# Minibinder replacements against a Methylococcaceae cyclic nucleotide-binding domain-containing protein

Target sequence: MHIDLFKNTDSVETFPAGTAIFSEGEDSDGLMYVLLEGEVEVFVGGKPVNLIGPGEFLGEIGLIDRGPRSATAIATMDSKLAPINEKRFQFLVRQTPNFALAVMRSMAERLRLPRD

Starting binder: QNYKKALEAFLKEVDGEELHKNNKEINEEGLKGIDGKDVLKFLRILLKFVKYGKGEIKKPEDILTKEEKKNLKKMPKEMLIGAVDFFDKLLKQ

Structure prediction before any mutation:
């Protein structure tokens, strides 16, 4: 996803290396994030399951289902993230339909069924 | 592929016709003009069917609420079919 869509938002959040963006079981507050700078590692049940680079999403499941976080996300280096709430999500879909397709790709990656 | 069959059954119930029509894979142009609220509602519904497929929802009748079924009924049918096919292909990669 083109990172420039998010770089000039008013709500860019910074996370020092080693800090959690969110933890498994937390209320999502209906937020997802785009990683702008840095690197984030995702853990499920304490096991690393994914590594997130700039332009990629995290927390989209929590925005979509409004349930608790299904994973822990930890900054592996100083990182900058753009939060996206439901209202911003709807705006981005309207202005940039490819955003919806990108979210679907990220969802599928997170939800991929076992091969056997 | 239990989730896809369950979702297709609900789409057939909503549409009242054959399961899948010959539709193009959904793309950016196919999403133009669609309300972002409707896209979010659809993604929420899609997620529930995946949870059913993973066994997190046990009974088919527990997948969608009455309101969610109503929302699905109001959505553009060609968008729904194309989006389901697109998402299913992604899940299989």
């Amino acid at each position: 996803m083109h990172i420039d869509l998010f770089k000039n938002t008013d709500s860019v959040e910074t996370f020092p290396a080693g800090t959690a963006i969110f933890s498994e079981g937390e209320d999502s507050d209906g937020l997802m994030y785009v990683l702008l700078e840095g690197e984030v590692e995702v853990f499920v049940g304490g096991k690393p399951v994914n590594l997130i680079g700039p332009g990629e999403f995290l927390g989209e499941i929590g925005l979509i289902d409004r349930g608790p976080r299904s994973a822990t996300a930890i900054a592996t280096m100083d990182s900058k993230l753009a939060p996206i709430n439901e209202k911003r999500f709807q705006f981005l879909v309207r202005q940039t339909p490819n955003f919806a397709l990108a979210v679907m790709r990220s969802m599928a990656e997170r939800l991929r069924l076992p091969r056997d | 592929q239990n989730y896809k069959k369950a979702l297709e059954a609900f789409l057939k119930e909503v549409d009242g016709e054959e399961l899948h029509k010959n539709n193009k894979e959904i793309n950016e142009e196919g999403l133009k003009g669609i309300d972002g609220k409707d896209v979010l509602k659809f993604l929420r519904i899609l997620l529930k069917f995946v949870k059913y497929g993973k066994g997190e929802i046990k009974k088919p009748e527990d997948i969608l609420t009455k309101e969610e079924k109503k929302n699905l009924k109001k959505m553009p049918k060609e968008m729904l079919i194309g989006a389901v096919d697109f998402f299913d292909k992604l899940l299989k990669q």

All structures and binding outcomes here are computed, and none is measured.

## L31F + F87A

Against the starting binder, the first template, L31F + F87A gives a large predicted loss. Binder Phe87 lies against target Met104, Met107 and Ala108, whereas alanine makes no lasting contact. In a binder loop, Phe31 keeps target Leu101 but trades Pro97 for Met104. Removing the ring at 87 probably leaves a hydrophobic patch poorly covered, though the replacements are not tested separately.

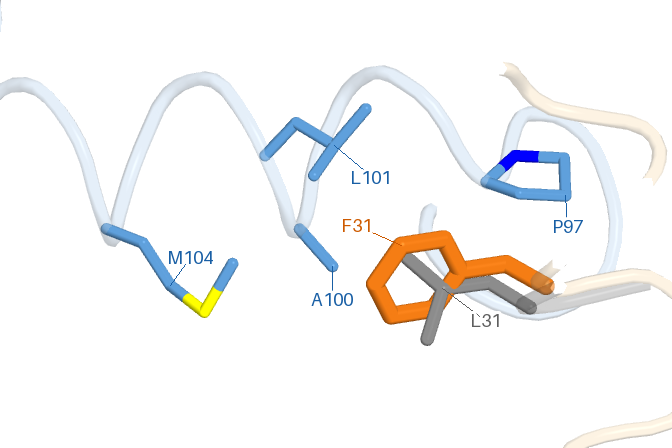
L31F near target Pro97, Ala100, Leu101 and Met104, with the old side chain gray, the new one orange and target residues blue. These views use one predicted model apiece and draw its polar contacts as dashes; a bond that most other predictions lack is treated as absent in the text.

## A83L + F87T

This step brings a predicted loss. In binder helix 4, Leu83 rests on target Met104, which alanine only grazes, but the small, polar Thr87 holds none of phenylalanine's contacts. Extra bulk one turn away apparently cannot stand in for the ring.

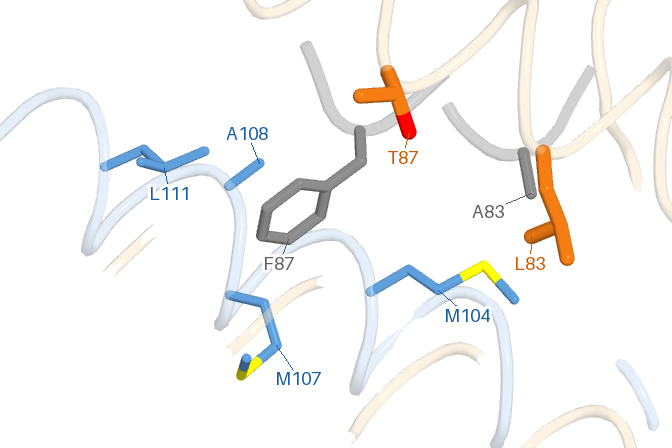
F87T and A83L beside target Met104, Met107, Ala108 and Leu111.

## E28I + F87V + Q93S

The predicted loss is large. Binder Ile28 gives up glutamate's hydrogen bond to target Asn98 and adds packing on Leu101, while binder position 93 stays marginal. Val87 has no stable partner, which suggests that a greasy side chain is not enough here without reach.

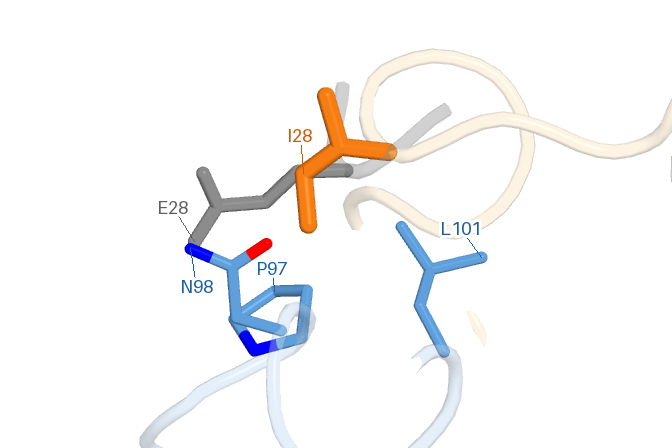
E28I with target Pro97, Asn98 and Leu101.

## K32A + L46W

A predicted loss follows K32A + L46W. Ala32 drops the binder's faint contact with target Pro97. Trp46, in binder helix 2, reaches target Met107, but binder Leu40 leaves target Leu63 and Ile64, and binder Leu43 leaves Met104. The large indole may disturb the seating of the helix.

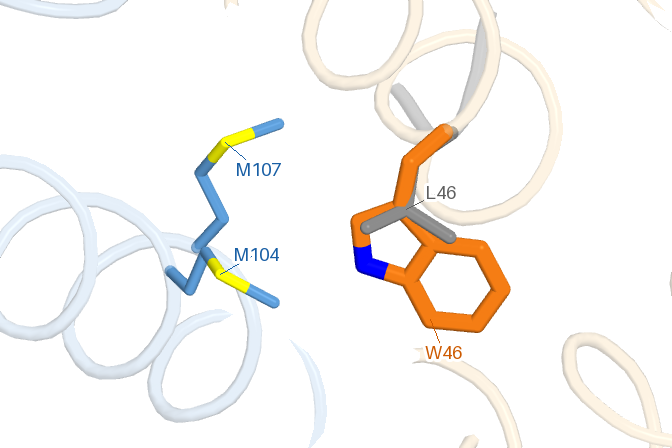
L46W next to target Met104 and Met107.

## F49Y + L90F

The pair yields a predicted gain and becomes the template. Binder position 49 has no consistent target contact with either ring. Phe90 covers target Ala108 and Leu111, where leucine had Arg105, Ala108 and a backbone hydrogen bond to Arg112. Binder Val39, Leu46 and Met79 also find new packing, which may outweigh a lost salt bridge between binder Lys51 and target Asp65.

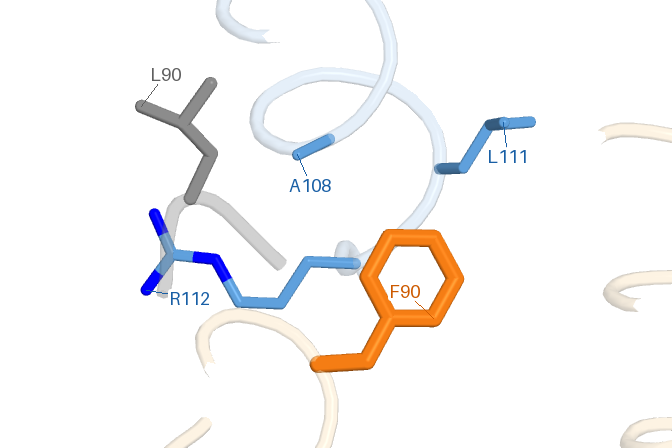
L90F with target Ala108, Leu111 and Arg112, the old binder superimposed on the new pose.

## L31F + F90L

Predicted binding is essentially unchanged, and the template stays. Binder Phe31 adds target Ala100 and Met104 to leucine's Pro97 and Leu101, and Leu90 adds target Arg112. Meanwhile, binder Glu28 loses its hydrogen bond to target Asn98, and Val39 and Met79 lose their recent packing. These changes may cancel.

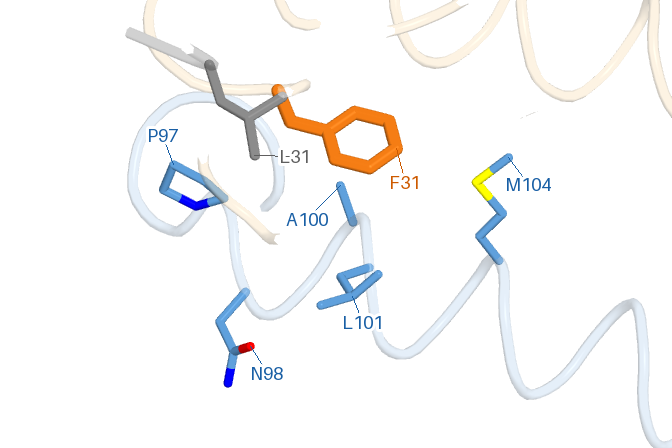
L31F among target Pro97, Asn98, Ala100, Leu101 and Met104.

## Y3V + G36N + F90Y

Here the result is a large predicted loss. Binder Val3 gains target Leu111, and Asn36 hydrogen-bonds to the backbone of target Gln90, although binder Lys37 loses that residue. Tyr90 shifts from target Leu111 toward Glu109 and Arg112. Its hydroxyl may suit the nonpolar site poorly, but the contacts do not single out a cause.

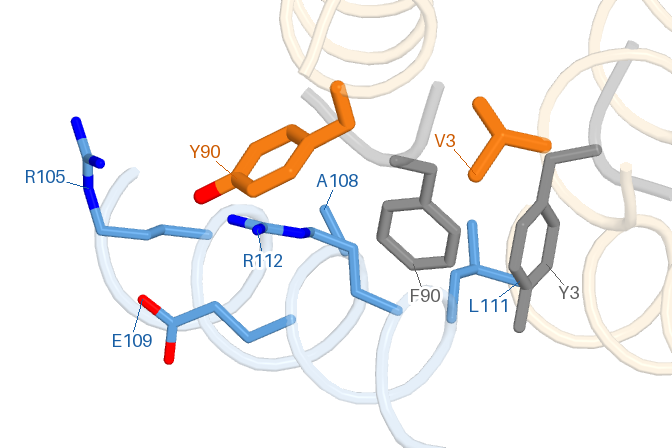
F90Y and Y3V near target Arg105, Ala108, Glu109, Leu111 and Arg112, with the old binder overlaid on the new pose.

## G36R + K54D

This step produces a large predicted loss, and the complex cannot be modelled reliably. In the template, binder Gly36 skims target Phe89, Gln90 and Val93, so arginine may lack room. Asp54 also reverses a binder charge near target Leu111, but its effect cannot be separated.

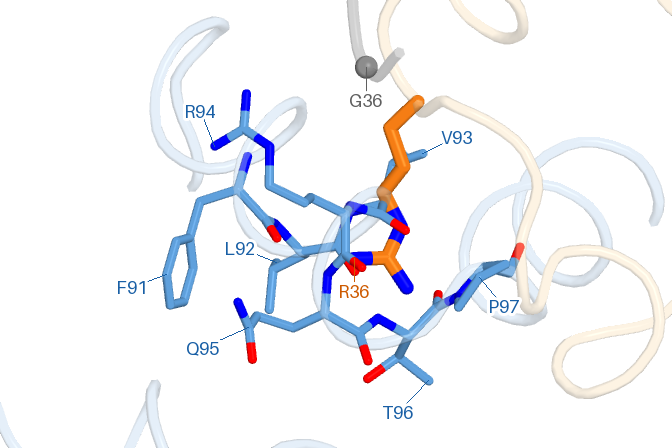
G36R beside target Phe91 through Pro97, with the variant placed on the earlier design's pose.

## E28I + G82A

A predicted gain makes this variant the template. Binder Ile28 exchanges the hydrogen bond to target Asn98 for packing on Pro97, while still touching Asn98. Ala82 puts a methyl group against target Met104, which glycine hardly reaches, and may also steady helix 4. The earlier loss with E28I therefore more likely came from its companion replacements.

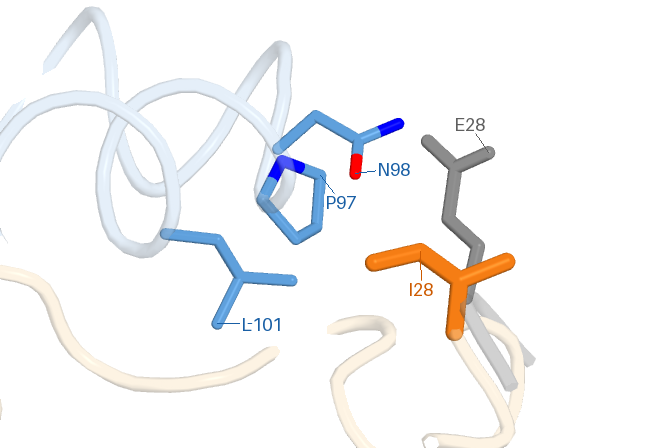
E28I against target Pro97, Asn98 and Leu101.

## Y3L + L47F

The outcome is a large predicted loss. Leu3 lacks the binder tyrosine's faint contact with target Leu113. In helix 2, Phe47 keeps target Ile61, Ile64 and Asp65 but swaps Leu111 for Met107, and binder Leu40 comes off Ile64. A rigid ring may fit this site less well than branched leucine.

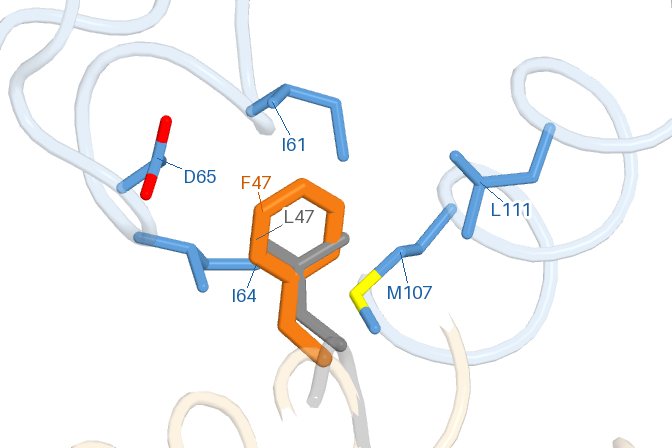
L47F amid target Ile61, Ile64, Asp65, Met107 and Leu111.

## I28Y + R44Y

Together these replacements give a predicted loss. Binder Tyr28 moves from target Pro97 and Asn98 to Leu101. Tyr44 lies against target Ile64 and Asp65, without arginine's salt bridge to Glu86 or hydrogen bond to the Ile64 backbone. Those polar links seem worth more than relief from the like charge of target Arg66.

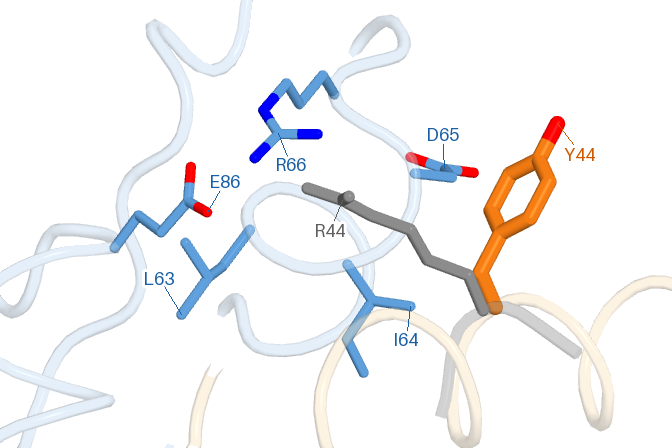
R44Y with target Leu63, Ile64, Asp65, Arg66 and Glu86.

## F86R + F90A

F86R + F90A leads to a predicted loss. Binder Arg86 keeps target Met104 but leaves Met107 and Ala108 for Arg105, placing like charges together. Ala90 retains target Ala108 and forms a backbone hydrogen bond to Arg112. Binder helix 1 gains packing on target Leu111, apparently too little to offset both missing rings.

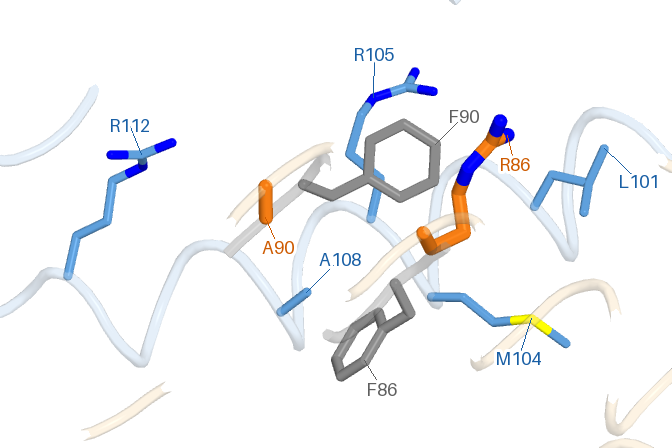
F86R and F90A by target Leu101, Met104, Arg105, Ala108 and Arg112, the old binder aligned to the new pose.

## G36F + R44Y

The predicted loss is large, with no trustworthy model of the complex. R44Y still allows a pose when paired with I28Y, so suspicion falls on binder Phe36. As with arginine there, a bulky side chain may block the close approach to target Gln90 and Val93.

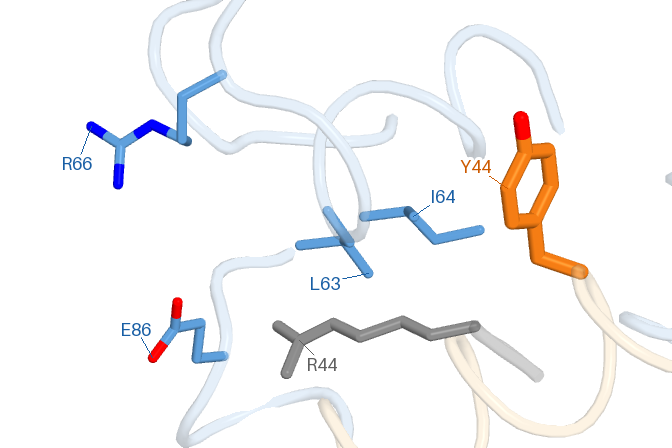
R44Y near target Leu63, Ile64, Arg66 and Glu86.

## I26L + L40A

This pair brings a large predicted loss. Binder position 26 touches target Leu101 with either side chain. Leu40 spans target Leu63, Ile64, Glu86 and Phe89, while alanine keeps only Phe89. The resulting gap is the likely cause, and the restored salt bridge from binder Lys51 to target Asp65 does not compensate.

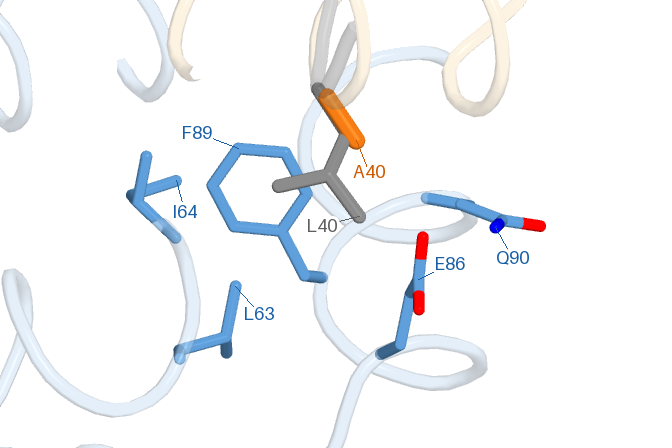
L40A facing target Leu63, Ile64, Glu86, Phe89 and Gln90.

## D15G + K54R + F90L

The step gives a predicted gain, and all three replacements enter the template. Binder position 15 stays off the interface. Arg54 trades lysine's contact with target Leu113 for a hydrogen bond to the Leu111 backbone and packing on Arg115, despite the like charge. Leu90 leaves target Arg105 and covers Ala108, Leu111 and Arg112. Since F90L brings no net change alongside L31F, Arg54 is a plausible contributor, though it is not isolated.

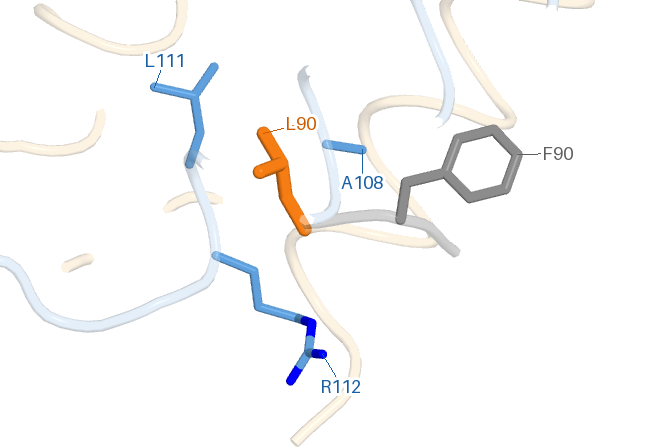
F90L with target Ala108, Leu111 and Arg112, the old binder superimposed on the new pose.

## V50I + A83M

A large predicted loss results. Binder Ile50 adds target Met107 to Leu111, but binder Leu43 loses Met107 and Arg54 loses its hydrogen bond. Met83 finds no lasting partner, and binder Met79 leaves target Met104. The added bulk may displace neighbors that already fit.

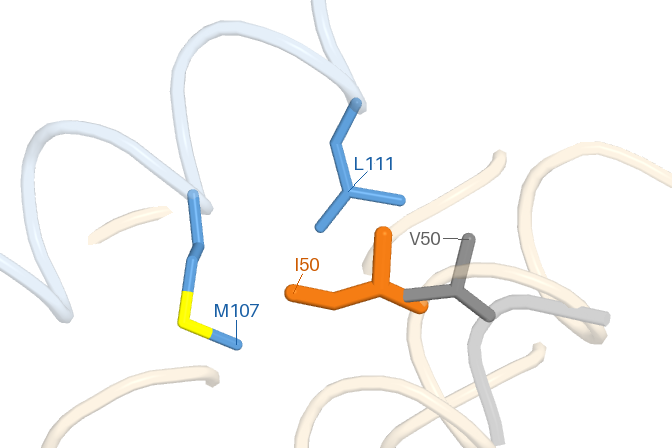
V50I beside target Met107 and Leu111.

## I34K + L90V

This variant shows a large predicted loss. Binder Lys34, like isoleucine, only brushes target Val93 and Arg94, while binder Leu31 leaves target Pro97. Val90 falls short of target Arg112, and its branching is less favorable in a helix. The modest contact changes do not explain the size of the loss.

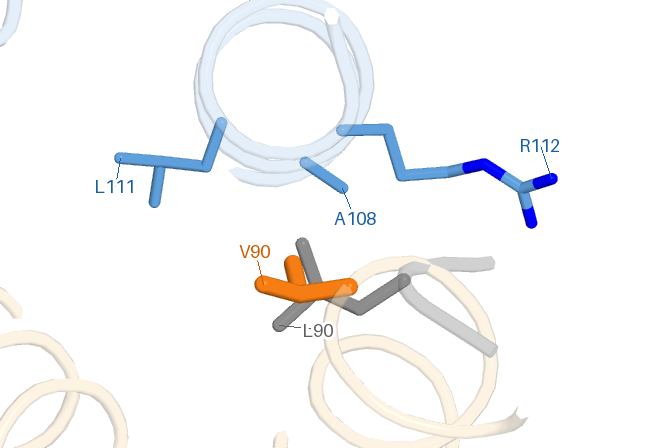
L90V with target Ala108, Leu111 and Arg112.

## L31K + L90V

The step ends in a predicted loss. Binder Lys31 abandons target Pro97 and Leu101, a nonpolar surface that offers little to a charge, and Val90 again misses target Arg112. New hydrogen bonds from binder Asn27 and the Ile28 backbone to target Asn98 do not make up the difference.

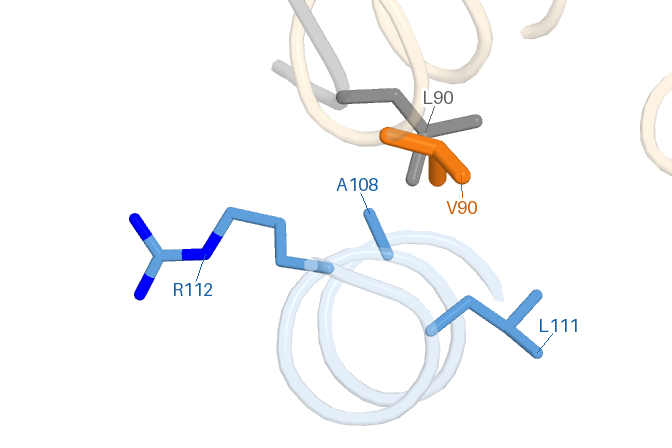
L90V alongside target Ala108, Leu111 and Arg112.

## L31F + K37D + M79F

These replacements give a predicted loss. Binder Phe31 adds target Ala100, and Asp37 hydrogen-bonds to target Gln90 where lysine packed. Phe79 only grazes target Met104, which methionine lies against, and binder Lys89 comes near the like charge of target Arg105. Either change could contribute.

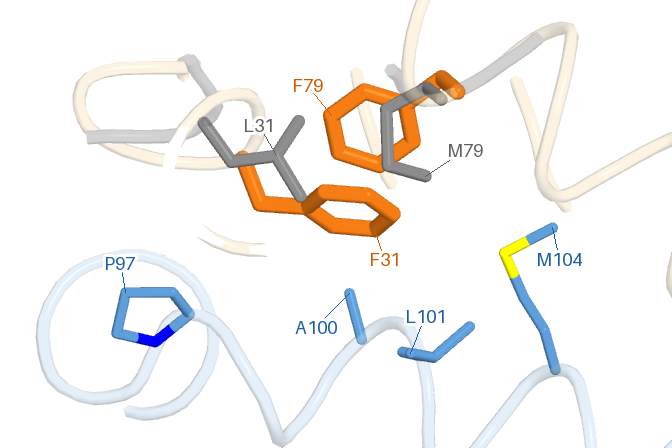
L31F and M79F near target Pro97, Ala100, Leu101 and Met104.

## Overall best design

The best design carries D15G + E28I + F49Y + K54R + G82A, with position 90 back at leucine. It shows a large predicted gain over the start, and its interface is modelled with confidence.

Final binder: QNYKKALEAFLKEVGGEELHKNNKEINIEGLKGIDGKDVLKFLRILLKYVKYGRGEIKKPEDILTKEEKKNLKKMPKEMLIAAVDFFDKLLKQ

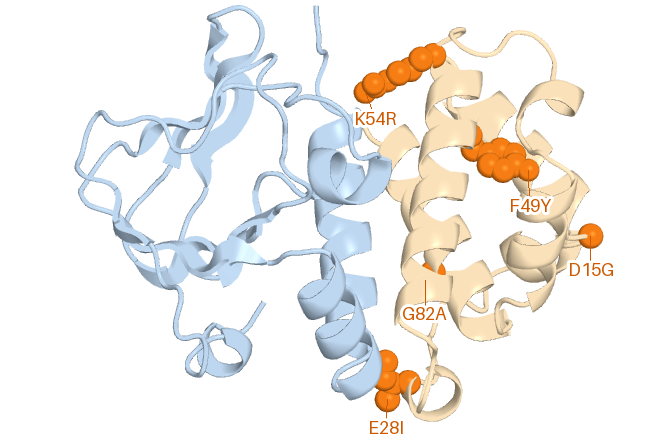
The final complex, with the target pale blue, the binder pale orange and side chains that differ from the start as orange spheres.

## What this target wants from a binder

The predictions favor well-fitted hydrophobic side chains on two binder helices and a loop. On helix 2, Leu40, Leu43, Leu47 and Val50 cover target Ile61, Leu63, Ile64, Phe89, Met107 and Leu111. On helix 4, Met79, Ala82 and Phe86 meet target Met104, and leucine or phenylalanine at 90 covers Ala108. Phenylalanine is also favored at 87, perhaps partly as support, since it has no steady target contact in the final model. Loop residues Ile26, Ile28 and Leu31 suit target Pro97 and Leu101.

At the edges, the models favor binder Arg44 for target Glu86 and the Ile64 backbone, and Arg54 for the Leu111 backbone.

Predicted losses accompany enlarging binder positions 36, 46, 47, 50 or 83, shrinking 40 or 87, placing alanine, valine or tyrosine at 90, and putting positive charge at 31 or 86. Every step combines replacements, so these preferences are inferred, with the most repeated support for keeping Gly36 and Phe87.